The binder covered a mostly nonpolar patch on a DUF2249 domain-containing protein from Campylobacterota, where a loop with adjacent prolines runs into a helix bearing isoleucine, valine and methionine. Charged side chains lay around the rim. All structures and binding changes described here are model predictions rather than observations.

Target sequence: MNILRKKDSEKIPKIPKERIDLPGATLPFFKYEEEGLTCFEFNSTKSDPPIPMVNAMRGLELIKRPEDRLVMQNMQEPMGLYPKIAETFEWEVTVLENSDMQIVFKLK

Starting design, a 70-residue minibinder: QPLTRRERRAIRFFEILYIAFPDASPEEFRRLAREWRAFYYDYFAGFSDEELERLAAEAVRRVRRRRRRQ

This is the structural model for those sequences.
Amino acid sequence: MNILRKKDSEKIPKIPKERIDLPGATLPFFKYEEEGLTCFEFNSTKSDPPIPMVNAMRGLELIKRPEDRLVMQNMQEPMGLYPKIAETFEWEVTVLENSDMQIVFKLK
Amino acid sequence: QPLTRRERRAIRFFEILYIAFPDASPEEFRRLAREWRAFYYDYFAGFSDEELERLAAEAVRRVRRRRRRQ
Repeated sequence: MNILRKKDSEKIPKIPKERIDLPGATLPFFKYEEEGLTCFEFNSTKSDPPIPMVNAMRGLELIKRPEDRLVMQNMQEPMGLYPKIAETFEWEVTVLENSDMQIVFKLK
Repeated sequence: QPLTRRERRAIRFFEILYIAFPDASPEEFRRLAREWRAFYYDYFAGFSDEELERLAAEAVRRVRRRRRRQ
């Protein structure tokens, strides 16, 4: 499921995103509310290893309630992450038009 | 002796890892670094294990030095 939906082409986003501090993170994280969900988002599409997986692991620490979501954008699926977290989390992958991946994590 | 581009990349990898796991003891970090570099084996092709241990240790020294100056 893609929880970040573009409403109109070329429009300014209508959902305000708050930059948050996350200890141990090396990328900026943003928080926003959407359709009853609390979303925490980061983008690692231009980042070298191990930045994508490290930031995903730090971001997953924010996911405590059933309505919490970690939204990750990356050039590929973080396959090394999945075995480490599969007991606690599940995820859905969307392939974007530019071939980047959006992975949305939530509690099982 | 100046570091190669590949050596600087490796040090940066381990710096990021060390920053991300701030509660790790030195021994826990050495174990973590070995685990993570195995996931990225092609990224580290051409390095021996001894070289990677040295580069990981250098990364830790660099992070600690920056923290003391702040």

From the binder's first helix, Phe13 lay against target Pro49 and Pro50, Ile16 against Pro50 and Ile51, and Ala20 against Val54. Binder Arg12 formed a salt bridge with target Asp48, and the Ala20 backbone hydrogen-bonded to target Arg58. The second helix and following loop contributed Trp36, Phe39, Tyr40 and Tyr43. Each round mutated the binder and compared it with the parent, the best design up to then.

Round 1 tried W36S, and predicted affinity fell. In the second helix, Trp36 had spanned target Pro50, Met53, Val54 and Met57. The variant could not be placed reliably, probably because a small, polar serine left that nonpolar surface uncovered.

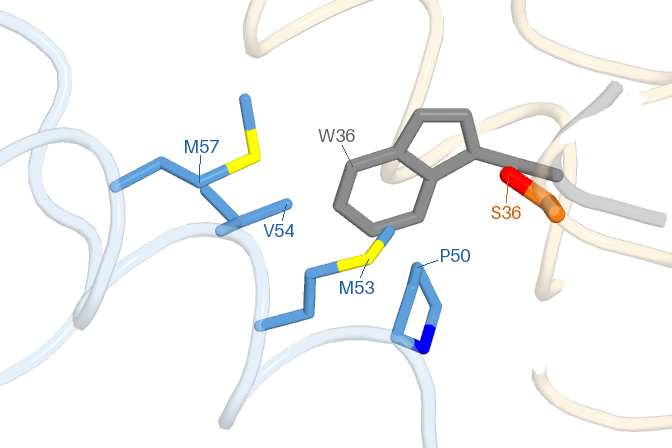
W36S beside target Pro50, Met53, Val54 and Met57, with the old side chain gray, the new one orange and the target's residues blue. Dashes in these pictures mark polar contacts in a single prediction; the description keeps to bonds found in a majority of the models.

In round 2, F13Y+I16F ranked far worse. These first-helix residues had together covered target Pro49, Pro50 and Ile51, and the binding mode became uncertain. Either the added hydroxyl or the bulkier ring could have disturbed the fit.

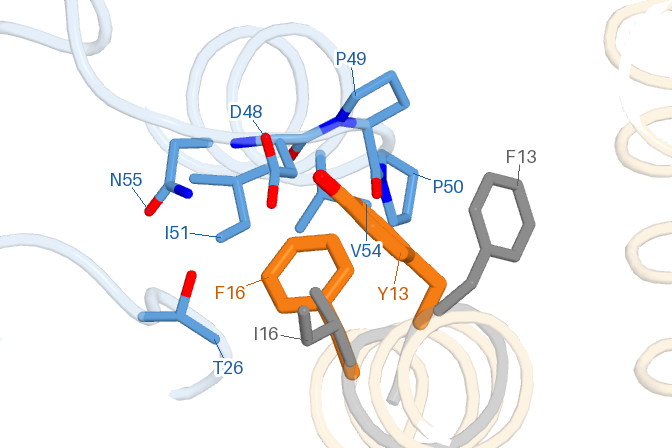
F13Y+I16F laid onto the parent's pose, near target Pro49, Pro50 and Ile51.

F13R, in round 3, was predicted to be very harmful. An aromatic face stacks well on proline rings, as Phe13 presumably did on target Pro49 and Pro50. With a flexible, charged arginine there, no dependable complex emerged, despite the nearby target Asp48.

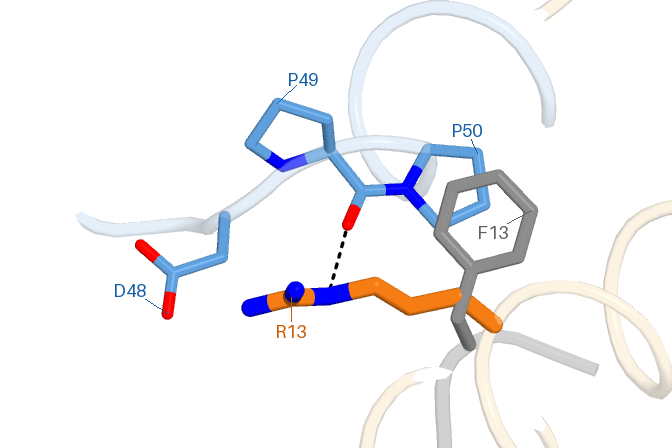
F13R with target Asp48, Pro49 and Pro50.

Round 4 made Y43W, and the predicted effect was negative. Tyr43 had reached target Pro49 from a binder loop. The variant's placement was unclear, and the larger indole may not have fitted where the phenol did.

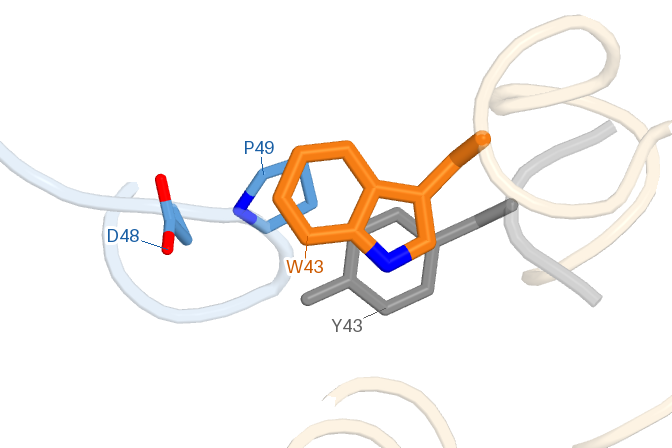
Y43W next to target Asp48 and Pro49.

With F21I in round 5, predicted affinity fell sharply. Phe21, in the loop after the first helix, had made no lasting contact with the target, yet the variant lacked a trustworthy pose. The contacts did not explain this, though the ring may have supported the binder's own shape.

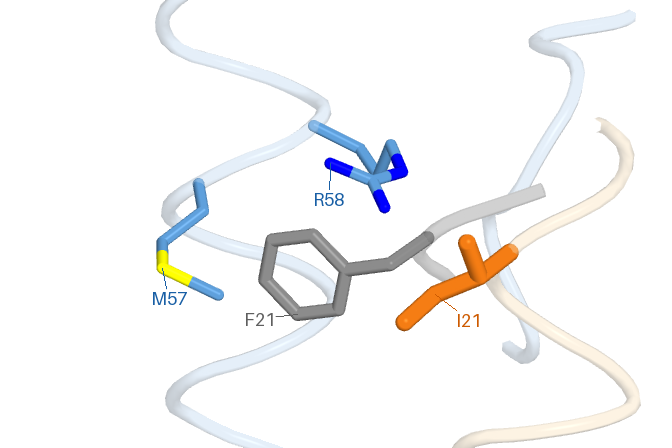
F21I near target Met57 and Arg58.

Round 6 paired L17A+I19Y, which ranked worse. In the first helix, Leu17 had only grazed target Pro50 and Val54, and Ile19 had no consistent partner. The model could not settle on a complex, and so little direct contact offered no clear reason.

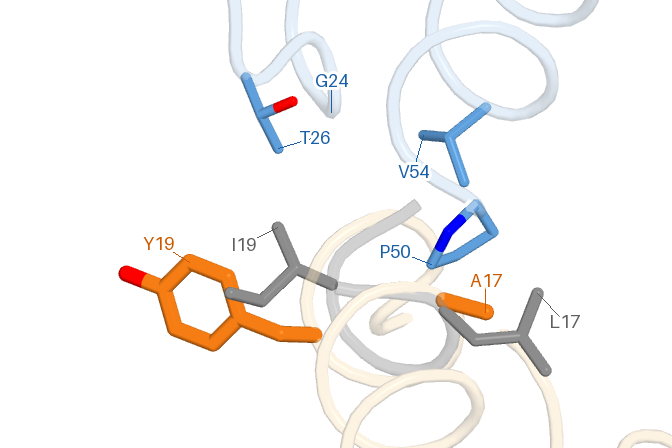
L17A+I19Y with target Gly24, Thr26, Pro50 and Val54.

For F13Y+I19W in round 7, the predicted effect was strongly negative. The pair altered the ring on target Pro49 and Pro50 and enlarged a residue with no regular contact, leaving the pose unresolved. Tyrosine at 13 had now featured in two poor variants, which cast suspicion on it without isolating it.

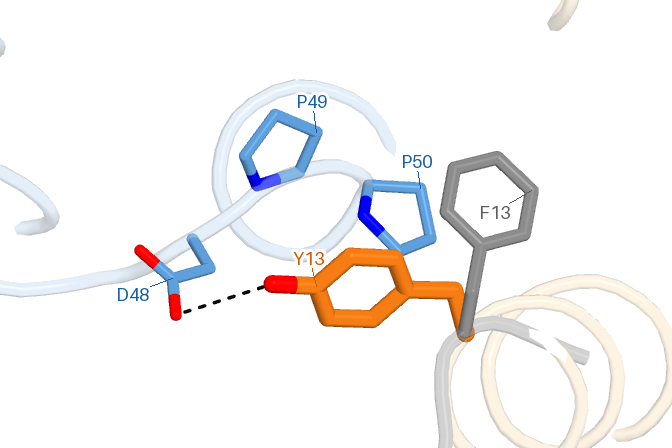
F13Y beside target Asp48, Pro49 and Pro50.

Round 8 tested F13H, which ranked far worse. Histidine kept a flat ring at the position facing the target prolines, but a smaller and more polar one, and no reliable arrangement was found. Aromaticity alone was apparently insufficient.

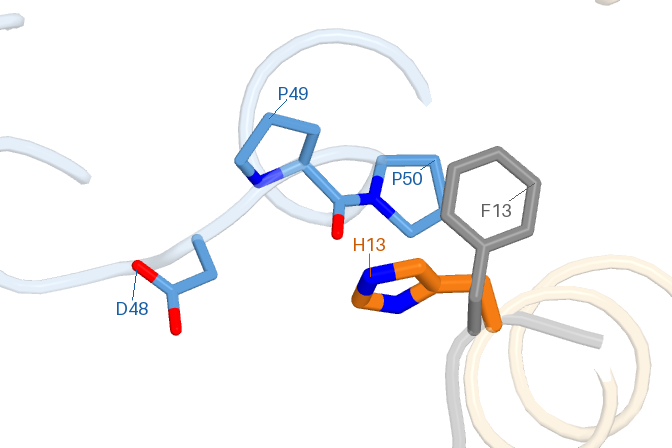
F13H by target Asp48, Pro49 and Pro50.

After F13M in round 9, predicted affinity fell steeply. Methionine kept the nonpolar character but gave up the ring, and the docking was again doubtful. Together with histidine and arginine, it suggested that the target prolines needed a partner both flat and hydrophobic.

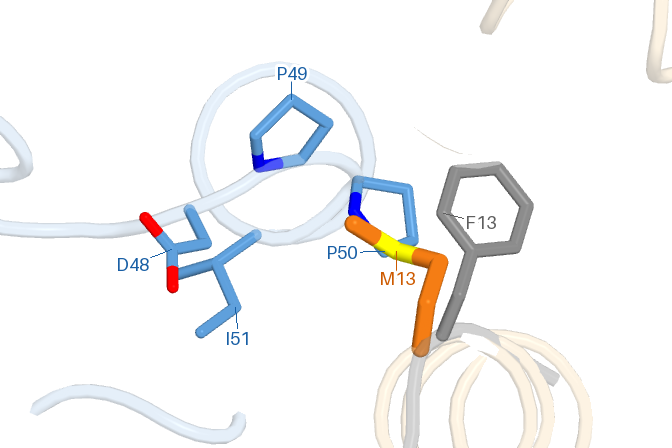
F13M laid onto the parent's pose, with target Asp48, Pro49, Pro50 and Ile51.

I16F+L17A, in round 10, was predicted to be very harmful. It enlarged the side chain on target Pro50 and Ile51 and trimmed its lightly touching neighbour, and no convincing complex resulted. Each mutation had appeared in an earlier poor pair, so neither could be blamed alone.

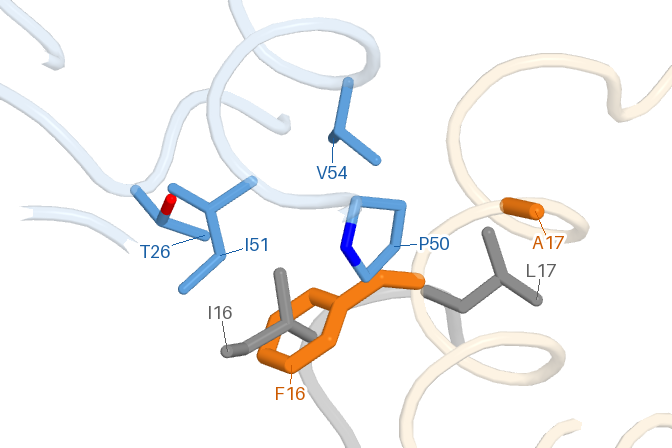
I16F+L17A near target Thr26, Pro50, Ile51 and Val54.

Round 11 combined I16M+F39P, which was predicted to be harmless, ranking about level with the parent. Met16 kept isoleucine's contacts with target Pro50 and Ile51, perhaps because a flexible chain could adapt to the space. In the second helix, Pro39 touched target Gly80, whereas Phe39 had met Met53 and Lys84. Binder Trp36 and Tyr40 both lost contact with Pro50. With no net gain, the pair was not kept.

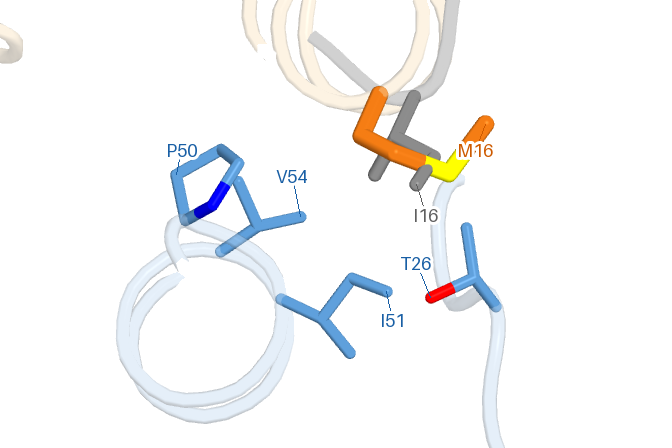
I16M with target Thr26, Pro50, Ile51 and Val54.

In round 12, F13S+A20P ranked far worse. Serine removed the ring from the target prolines. Proline could have distorted the first helix where Ala20 had touched target Val54 and hydrogen-bonded to Arg58. Either might account for the lack of a well-defined pose.

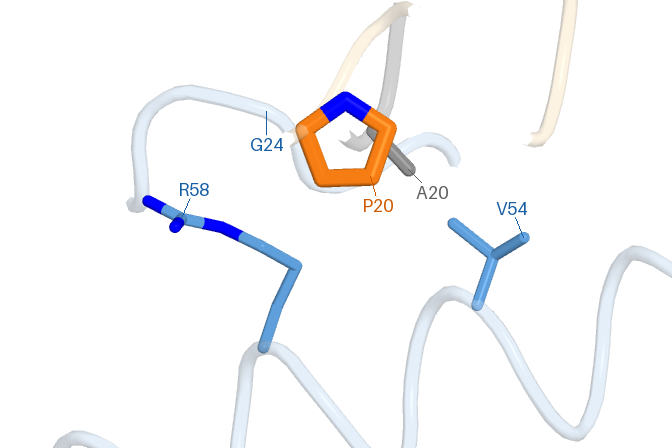
A20P near target Gly24, Val54 and Arg58.

Round 13 introduced W36F+Y40F, and predicted affinity rose greatly. Phe36 covered the same target residues as tryptophan: Pro50, Met53, Val54 and Met57. In the loop, Phe40 kept Pro49 but gave up tyrosine's contacts with Pro50 and Met53. Elsewhere, binder Phe21 gained target Val54, binder Pro22 gained Gly24, and binder Phe39 exchanged Lys84 for Met79. Both mutations removed a polar group and some bulk, which may have let the binder seat better on the nonpolar patch. Their shares could not be separated, and the double mutant became the parent.

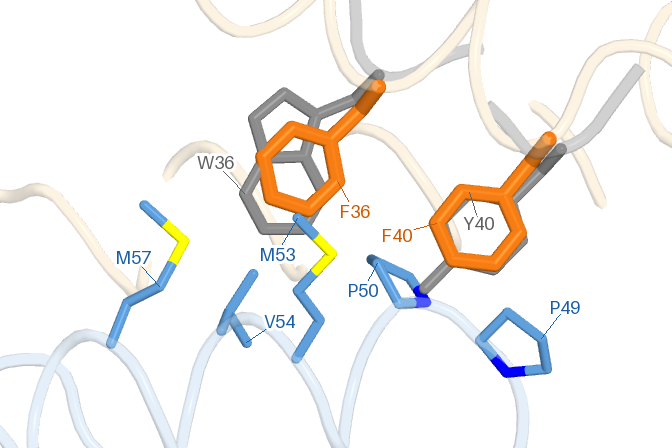
W36F+Y40F against target Pro49, Pro50, Met53, Val54 and Met57.

F39I, in round 14, was predicted to be very helpful. In this parent, Phe39 had rested on target Met79 and Gly80, while Ile39 kept Gly80 and reached Met53 instead of Met79. A compact, branched side chain probably fitted better between those target helices. The mutation joined W36F+Y40F in the parent.

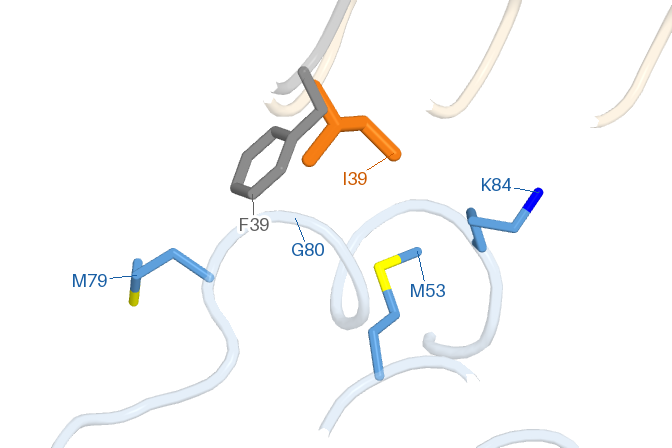
F39I among target Met53, Met79, Gly80 and Lys84.

Round 15 made D23E, and the predicted effect was neutral. Binder Asp23, in a loop, had no steady partner, whereas the longer glutamate formed a salt bridge with target Arg58. An exposed ion pair may barely repay the cost of shedding water and ordering its side chains. The parent stayed unchanged.

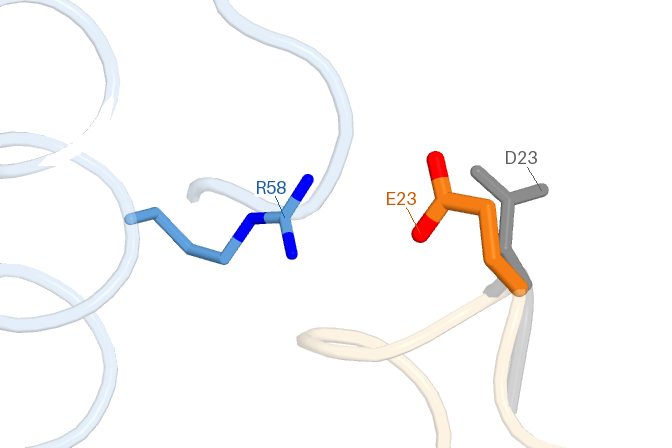
D23E beside target Arg58.

With I19L+E35R in round 16, predicted affinity fell sharply. Binder Ile19 had brushed target Gly24 and Thr26, and leucine brushed only Gly24. In the second helix, Glu35 had formed a salt bridge with target Lys84, where arginine now put positive charges close together. Repulsion in place of attraction was the likelier cause, although it was not tested alone.

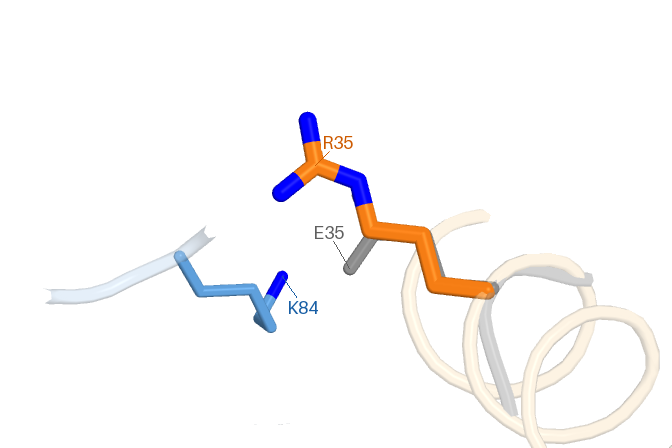
E35R beside target Lys84.

Y41P+R65A, in round 17, ranked about the same as the parent. Neither the loop position 41 nor the third-helix position 65 engaged the target steadily, before or after, which was consistent with the lack of change. The pair was not adopted.

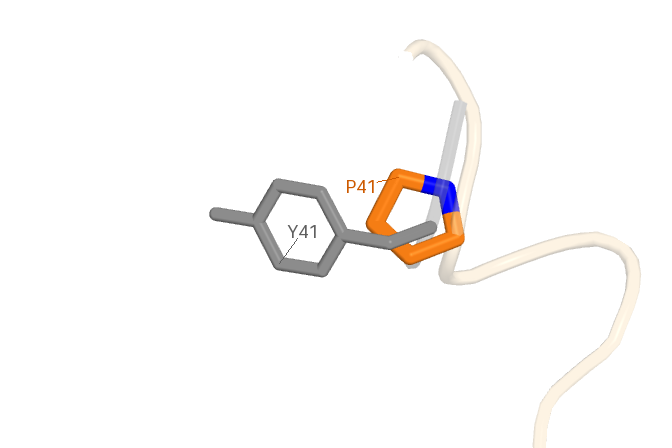
Y41P, with no target residue close enough to be drawn.

The best design overall was that of round 14, carrying W36F+F39I+Y40F. It ranked far better than the start, and its interface was predicted with confidence.

Final sequence: QPLTRRERRAIRFFEILYIAFPDASPEEFRRLAREFRAIFYDYFAGFSDEELERLAAEAVRRVRRRRRRQ

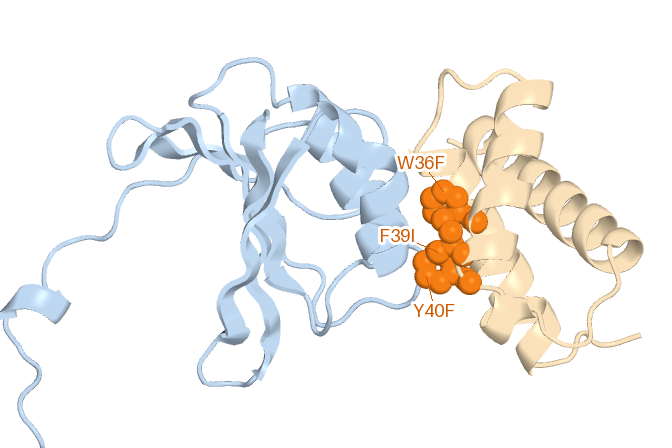
The whole final complex, with the target pale blue, the binder pale orange and the side chains that differ from the start as orange spheres.

The predictions favored close-fitting nonpolar side chains across this target's prolines and adjoining helix. On the binder, that meant Phe13 on target Pro49 and Pro50, Phe36 across Pro50, Met53, Val54 and Met57, and Phe40 on Pro49 and Met53, the latter two supported only as a pair. Ile39 suited target Met53 and Gly80 better than phenylalanine did. An aliphatic residue at 16 covered target Pro50 and Ile51, and Tyr43 sat on Pro49. At the rim, the favored design kept Ala20 with its backbone bond to target Arg58, Phe21 on Val54, Met57 and Arg58, Pro22 on Gly24, and Glu35 opposite Lys84.

The predictions argued against every tested replacement of Phe13, and against serine at 36, isoleucine at 21 and tryptophan at 43. On evidence from paired mutations only, they also disfavored phenylalanine at 16, alanine at 17, aromatics at 19, proline at 20 and a positive charge facing target Lys84. An extra salt bridge to target Arg58 brought no clear predicted benefit, and the large computed gains came from refitting the hydrophobic side chains at the centre.